User: The target is an HK97 gp10 family phage protein from Clostridioides. What site does this minibinder address?

Target sequence: MSMEWNGFSELQQKLENLEKKVSNEIVDKALDGGSEVLLNGQKETVSVLTGNLLQSLGTFDKKGSGANKKVNVGIAHNQNRAATYGYYQEYGTTKMAGTSWMRRAWNMKIGEASSKIKEVLKESLKR

Starting minibinder: MSLMERLKARATKDMSADEIFDLGVEIYIEMYLEVEITYPEPKPGDPPVFPPVTLSRKKRRKNQ

The two are predicted to dock like this:
Amino acid sequence: MSMEWNGFSELQQKLENLEKKVSNEIVDKALDGGSEVLLNGQKETVSVLTGNLLQSLGTFDKKGSGANKKVNVGIAHNQNRAATYGYYQEYGTTKMAGTSWMRRAWNMKIGEASSKIKEVLKESLKR
Amino acid sequence: MSLMERLKARATKDMSADEIFDLGVEIYIEMYLEVEITYPEPKPGDPPVFPPVTLSRKKRRKNQ
Repeated sequence: MSMEWNGFSELQQKLENLEKKVSNEIVDKALDGGSEVLLNGQKETVSVLTGNLLQSLGTFDKKGSGANKKVNVGIAHNQNRAATYGYYQEYGTTKMAGTSWMRRAWNMKIGEASSKIKEVLKESLKR
Repeated sequence: MSLMERLKARATKDMSADEIFDLGVEIYIEMYLEVEITYPEPKPGDPPVFPPVTLSRKKRRKNQ
């Protein structure tokens, strides 16, 4: 019975107002949390290769607004020798096997990154 | 199914008002916000770009 919850009408209004609470700040905070998890994964898998790749990692090209935002995680500079070297380390060449450092970081951290984004969203929307 | 219908299906009578609201927030995120984290399918010669972490709205059902 829907009336067994005290304040059901107030609860419904609070829930209907959630769309107004979703803002650039909340979304940015959630994306920052998730991207940090992925970035840390890449730092773990790449650090066994070279320090130059490690220092080339970051977040970049944050685009969009409101609840439709994205950010890239990885090596930002396509002119950088580190980006080219990182690519060959991922996929390999005819002379060397790839290390799958990006795939391994993905596999290690995708669940945690998704959970972190949702956790930040829940905490931000509960106020 | 509406947010309130989903909430009623998952809530228990032992939950406090705060717990019910928190559950409602979780359901809202599931229904209306999509977290997309994709692995790239690059071609040989493409610059290495790790896939973007995205947060986007799911397409809404028409108002019901």

Reply: The site is a broad, largely hydrophobic surface of helices beside an exposed strand edge. The binder's two helices lie against target residues including F8, L15, L18 and L125, and its second strand pairs with the target's backbone at K69 and V71. All structures and outcomes here are computed predictions, with no experimental check.

User: What consequence does I37L have for binding?

Reply: Predicted binding is essentially unchanged. In the binder's first strand, I37 rests against target W106, I110, A113 and S114. Leucine is equally hydrophobic but branches differently, and keeps only I110 and S114, at no evident cost. The starting design stays.

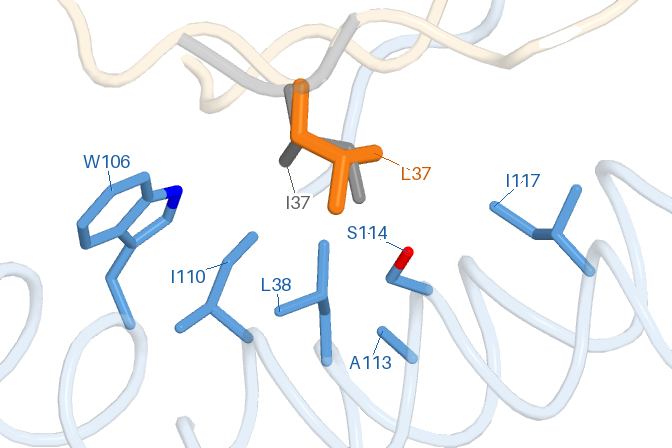
I37L, with the old side chain gray, the new one orange, and target residues including W106, I110 and S114 blue. These views use one predicted model apiece and draw its polar contacts as dashes; the description keeps to bonds found in a majority of the models.

User: Is L3K with R60I an upgrade over the best design so far?

Reply: No, it is a predicted downgrade, and both are dropped. In the first helix, binder L3 covers target L15; lysine gives that up and sits near the like charge of target K118. Binder loop position 60 has no lasting contact as either residue. Lost packing and repulsion are plausible causes, though this step does not separate the mutations.

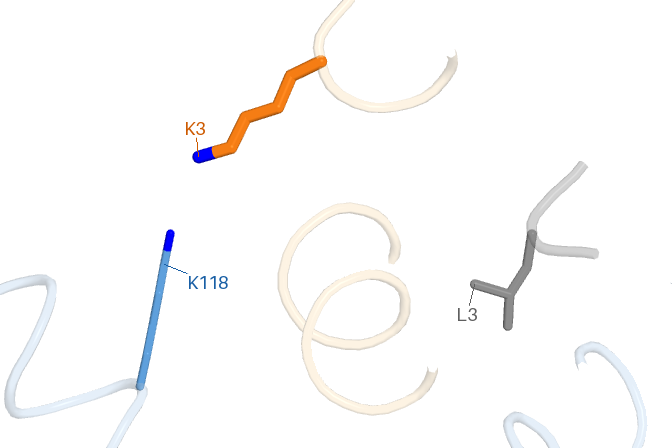
L3K near target K118, with the old binder laid onto the new pose.

User: What's the likely effect of L33M?

Reply: Likely no real change. Binder L33, in the first strand, only grazes target V22, A67 and L121. The longer, flexible methionine settles against V22 and L121, but the closer fit brings no predicted benefit and is not kept.

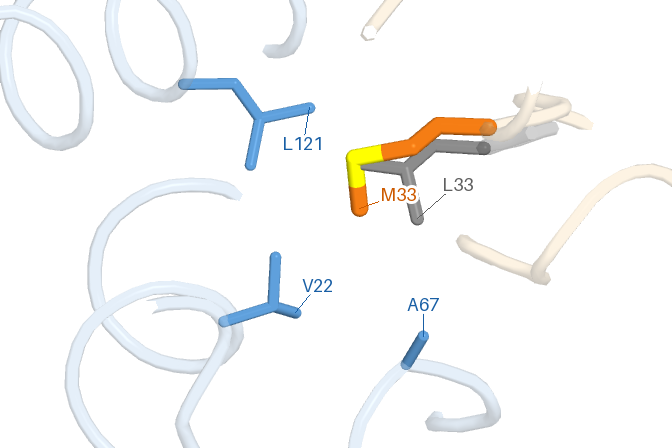
L33M with target V22, A67 and L121.

User: Does L3V improve recognition of the target?

Reply: No, modelled recognition is unaffected. The shorter valine only brushes target L15, which leucine contacts fully. That suggests this contact contributes little, and the binder keeps L3.

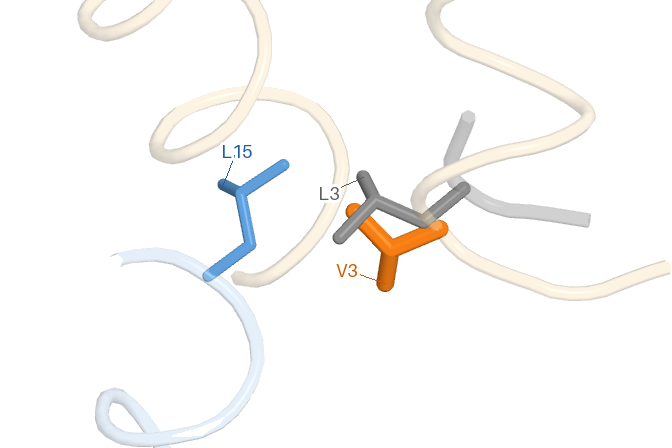
L3V beside target L15.

User: I'm worried K43L might wreck binding. Should I be?

Reply: No, it is predicted to leave binding alone. K43 lies in a binder loop without a consistent partner, and leucine merely skims target Y87. A hydrophobic side chain probably buries too little here to matter, so lysine stays.

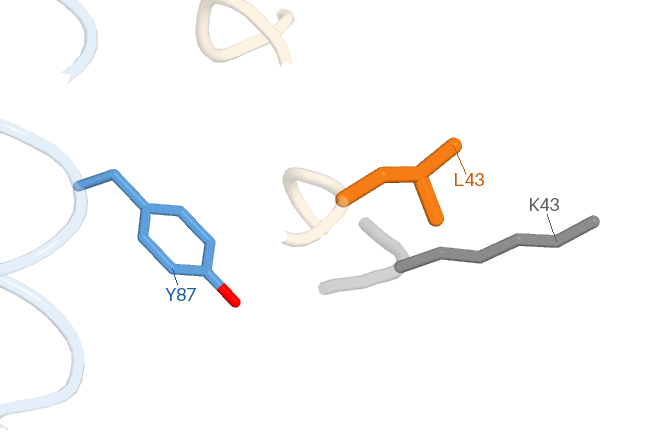
K43L beside target Y87.

User: Estimate whether P48R with F50Y improves, impairs or maintains binding.

Reply: The pair is predicted to improve it. In the binder's loop, P48 leans on target Y87, whereas arginine lightly touches target N80, A83 and T84. In the second strand, F50 contacts only target M102, while tyrosine also reaches I75, A83, E90 and W101. An aromatic ring with a polar tip may suit that mixed surface, and removing proline may free the loop, but neither mutation can take the credit alone. Both are carried forward.

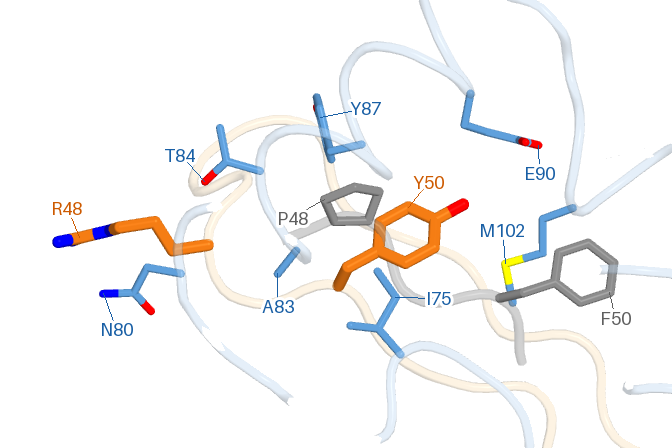
F50Y and P48R with target I75, A83, Y87, E90 and M102, the old binder laid onto the new pose.

User: What do M4P and V25I together do to binding?

Reply: Predicted binding becomes weaker. Binder M4, in the first helix, nestles against target F8, L11 and Q12, and proline holds none of them. In the second helix, isoleucine keeps valine's contacts with target L18, K122, L125 and K126. Proline, which lacks both methionine's reach and a backbone NH, is the likelier culprit, though it is not tested alone. Neither is kept.

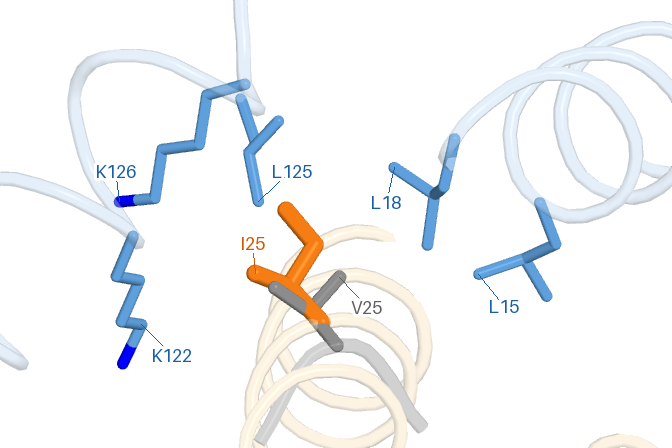
V25I with target L18, K122, L125 and K126.

User: Is P52S an upgrade over the best design so far?

Reply: Yes, it is a predicted upgrade and is carried forward. P52, in the binder's second strand, touches target F60 and N72; serine touches K70 and N72. Elsewhere, binder Y28 gains a hydrogen bond to target E19, and binder I20 meets target L11. Proline fits poorly in most strands, so the benefit may come from a less constrained backbone.

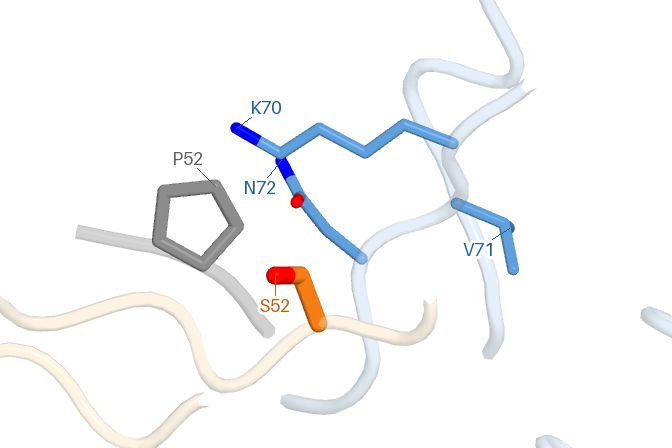
P52S with target K70, V71 and N72, the old binder laid onto the new pose.

User: What should I expect from I37S?

Reply: No real change in predicted binding. Binder I37 now contacts target L38, I110, A113, S114 and I117, while the small, polar serine touches just W106 and I110. Nearby, binder V35 picks up target S114 and K118, which may compensate. Isoleucine stays.

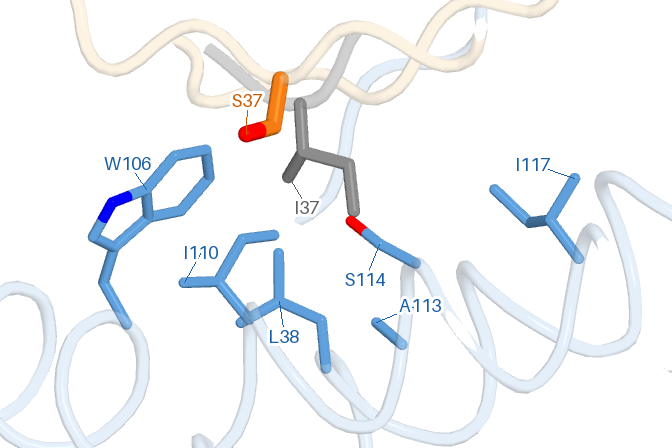
I37S with target L38, W106, I110, A113, S114 and I117.

User: Do Y39I and Y50E confer better recognition?

Reply: No, computed recognition worsens, so both tyrosines stay. At binder loop position 39, isoleucine still meets target M102, R103 and W106, but cannot make tyrosine's hydrogen bond to E90. Binder Y50 by now lies against target F60, N72 and H77; glutamate retains only F60 and brings a negative charge near target D61. The missing hydrogen bond, reduced packing and repulsion could each contribute.

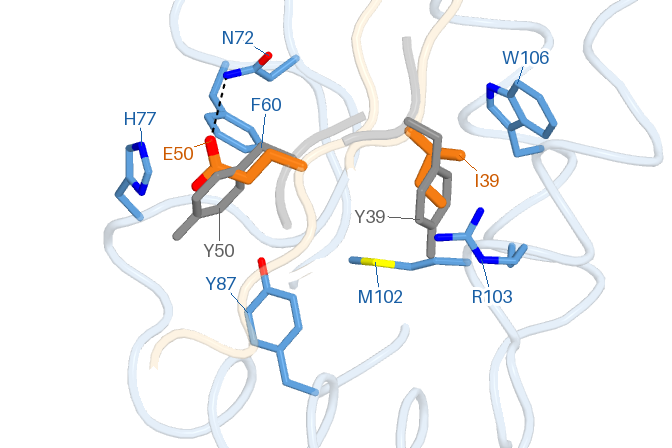
Y50E and Y39I with target F60, N72, H77, M102, R103 and W106.

User: Should I worry that Y28F with I29V might spoil binding?

Reply: No, binding is expected to hold level. Both sit in the binder's second helix. Phenylalanine loses tyrosine's hydrogen bond to target E19 but lies against L18, E19, V22 and L125. Valine keeps target L121 and K122 while letting go of L125. The hydrophobic face survives, which may be enough, but the pair is not adopted.

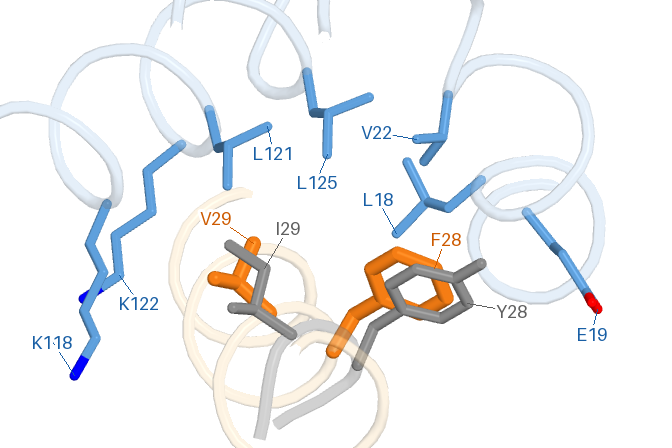
Y28F and I29V with target L18, E19, V22, L121, K122 and L125.

User: Would you estimate that R48V improves, impairs or maintains binding?

Reply: It maintains predicted binding. Binder R48 now hydrogen-bonds to target N80 and rests on A83 and Y87, whereas valine keeps only Y87. The arginine's extra loop contacts therefore seem dispensable, although it remains in the design.

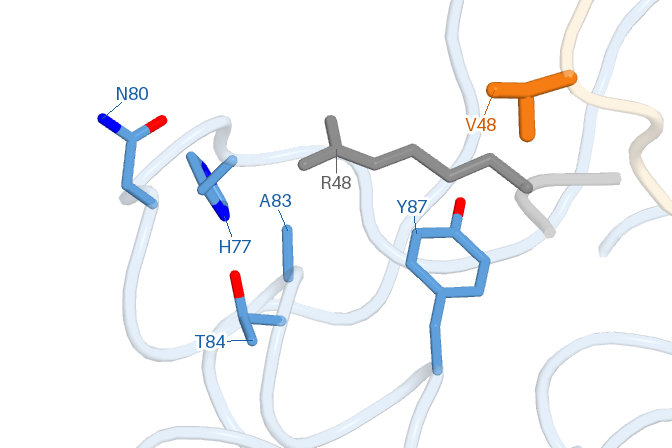
R48V with target N80, A83 and Y87.

User: What consequence does I37A have?

Reply: Essentially none for modelled binding. Like serine, alanine touches only target W106 and I110, giving up L38, A113, S114 and I117, and binder V35 again gains target K118. Bulk appears unnecessary at this strand position. The best design so far is unchanged.

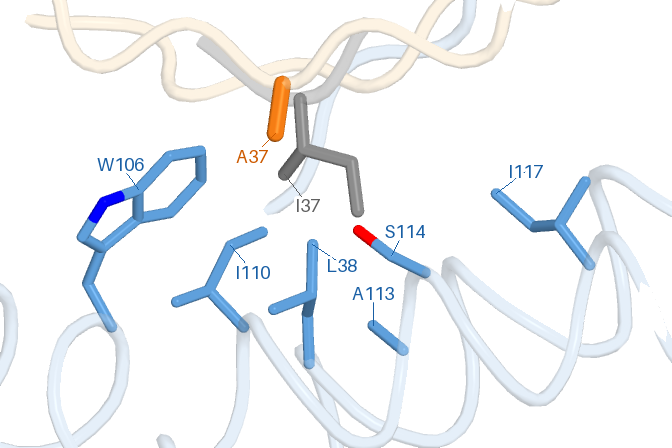
I37A with target L38, W106, I110, A113, S114 and I117.

User: Is L3I an upgrade?

Reply: No, it is predicted to be a sideways move, and is not kept. Isoleucine branches closer to the helix backbone and loses leucine's contact with target L15, while binder L7 and K8 gain target W5. As with valine, easing off L15 seems to cost little.

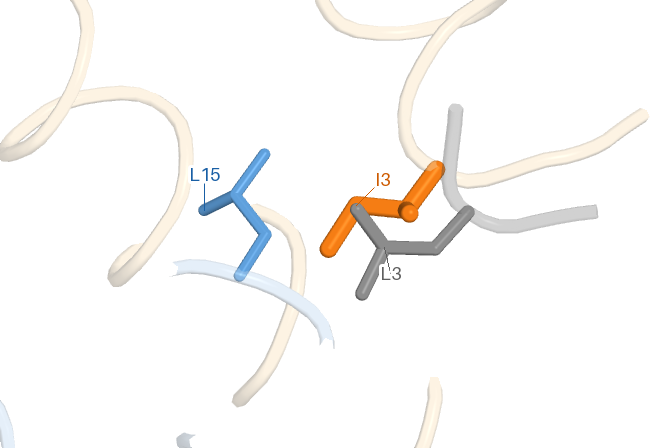
L3I beside target L15.

User: What's the likely effect of L55E?

Reply: A loss in predicted binding, so leucine stays. Binder L55, in the second strand, tucks against target V27, L31 and L121 while its backbone hydrogen-bonds to that of target K69. Glutamate holds none of these contacts, and the binder shifts position. The cost of burying a charge among hydrophobic side chains probably dislodges this part of the strand.

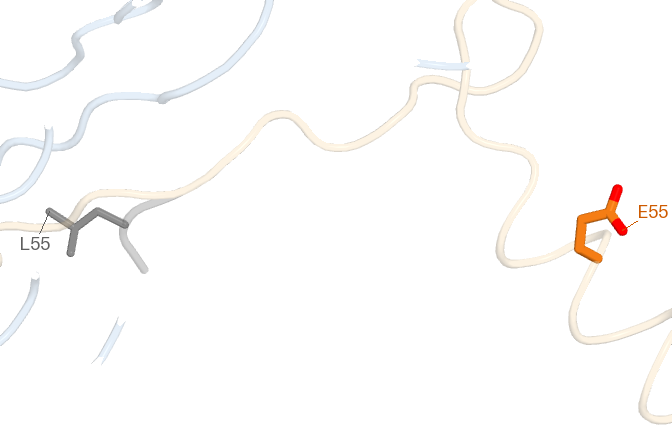
L55E, with the old binder laid onto the new pose and no target residue close enough to draw.

User: Does I37N improve recognition of the target?

Reply: No, predicted recognition is about the same. Asparagine trades isoleucine's broad hydrophobic contact for packing with target W106 and I110 and a hydrogen bond to S114. That bond may only repay the cost of taking the amide out of water. The binder keeps I37.

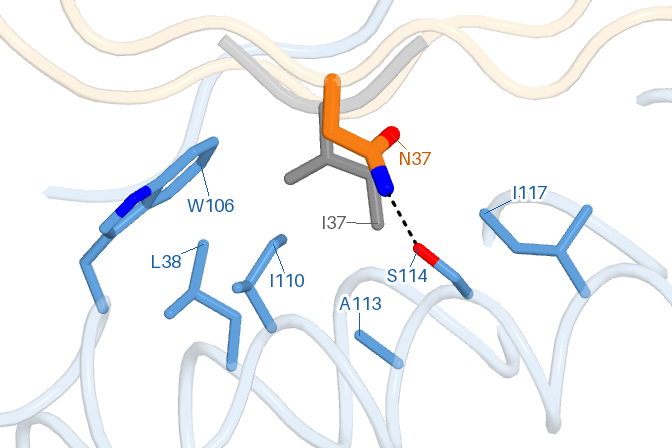
I37N with target residues including W106, I110 and S114.

User: I'm worried P51L might damage binding. Should I be?

Reply: No, it is predicted to enhance it, and is carried forward. Binder P51, in the second strand, makes a backbone hydrogen bond with target V73 and touches M102 and W106. Leucine preserves all of that and also reaches target L38, while binder I37 gains a backbone hydrogen bond to target W106. Fuller packing of this hydrophobic pocket, a more relaxed strand, or both could explain the gain.

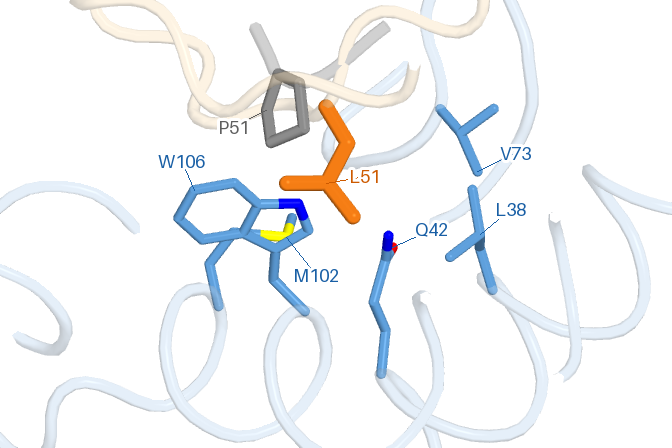
P51L with target L38, Q42, V73, M102 and W106.

User: Estimate whether K8M with F21Y improves, impairs or maintains binding.

Reply: The pair is expected to maintain it. In the binder's first helix, methionine contacts target F8 just as lysine does. In the second, tyrosine keeps phenylalanine's contacts with target L11, K14, L15 and K126, adds L18, and hydrogen-bonds to target K21 and the backbone of L125. The contacts do not explain why this brings no gain. Neither mutation is kept.

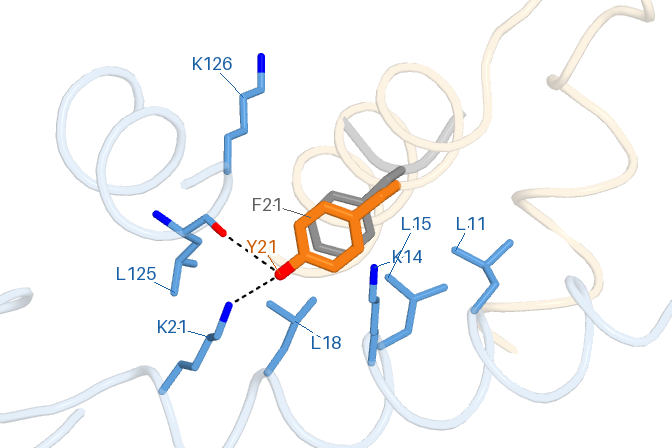
F21Y with target L11, K14, L15, L18, K21, L125 and K126.

User: Which design is best overall?

Reply: The one carrying P48R, F50Y, P51L and P52S, which is predicted to bind far better than the start.

Final sequence: MSLMERLKARATKDMSADEIFDLGVEIYIEMYLEVEITYPEPKPGDPRVYLSVTLSRKKRRKNQ

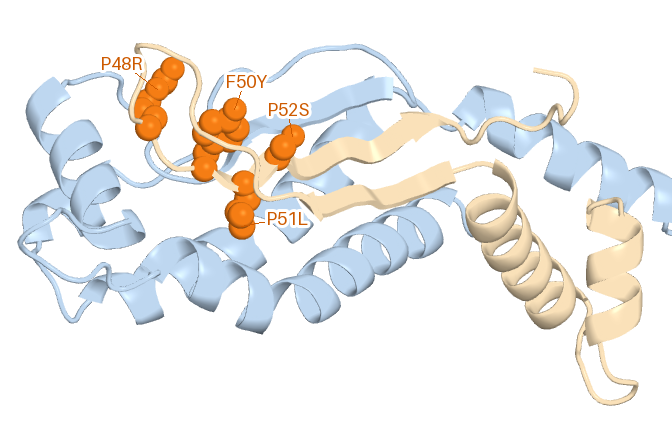
The final complex, with the target pale blue, the binder pale orange and the side chains that differ from the start as orange spheres.

User: So what does this target want from a binder?

Reply: The predictions favor a strand paired with the target's backbone from A67 to I75. Every gain involves replacing a proline in or just before that binder strand. Along it, they favor leucine at 51 against target L38, M102 and W106, serine over proline at 52, and a hydrophobic residue at 55 against target V27 and L121. They also favor keeping the binder's tyrosines at 39, bonded to target E90, and at 50, beside target F60, though that evidence comes from paired mutations.

On the helices, binder M4, F21, V25, Y28 and I29 supply the hydrophobic face, where conservative swaps bring no predicted gain. Binder position 37 accepts small or polar residues despite its many contacts, and 33, 43 and 48 tolerate the swaps tried.

The predictions argue against glutamate at binder position 55 and, less certainly, against proline at 4, a positive charge near target K118, or a negative one near target D61.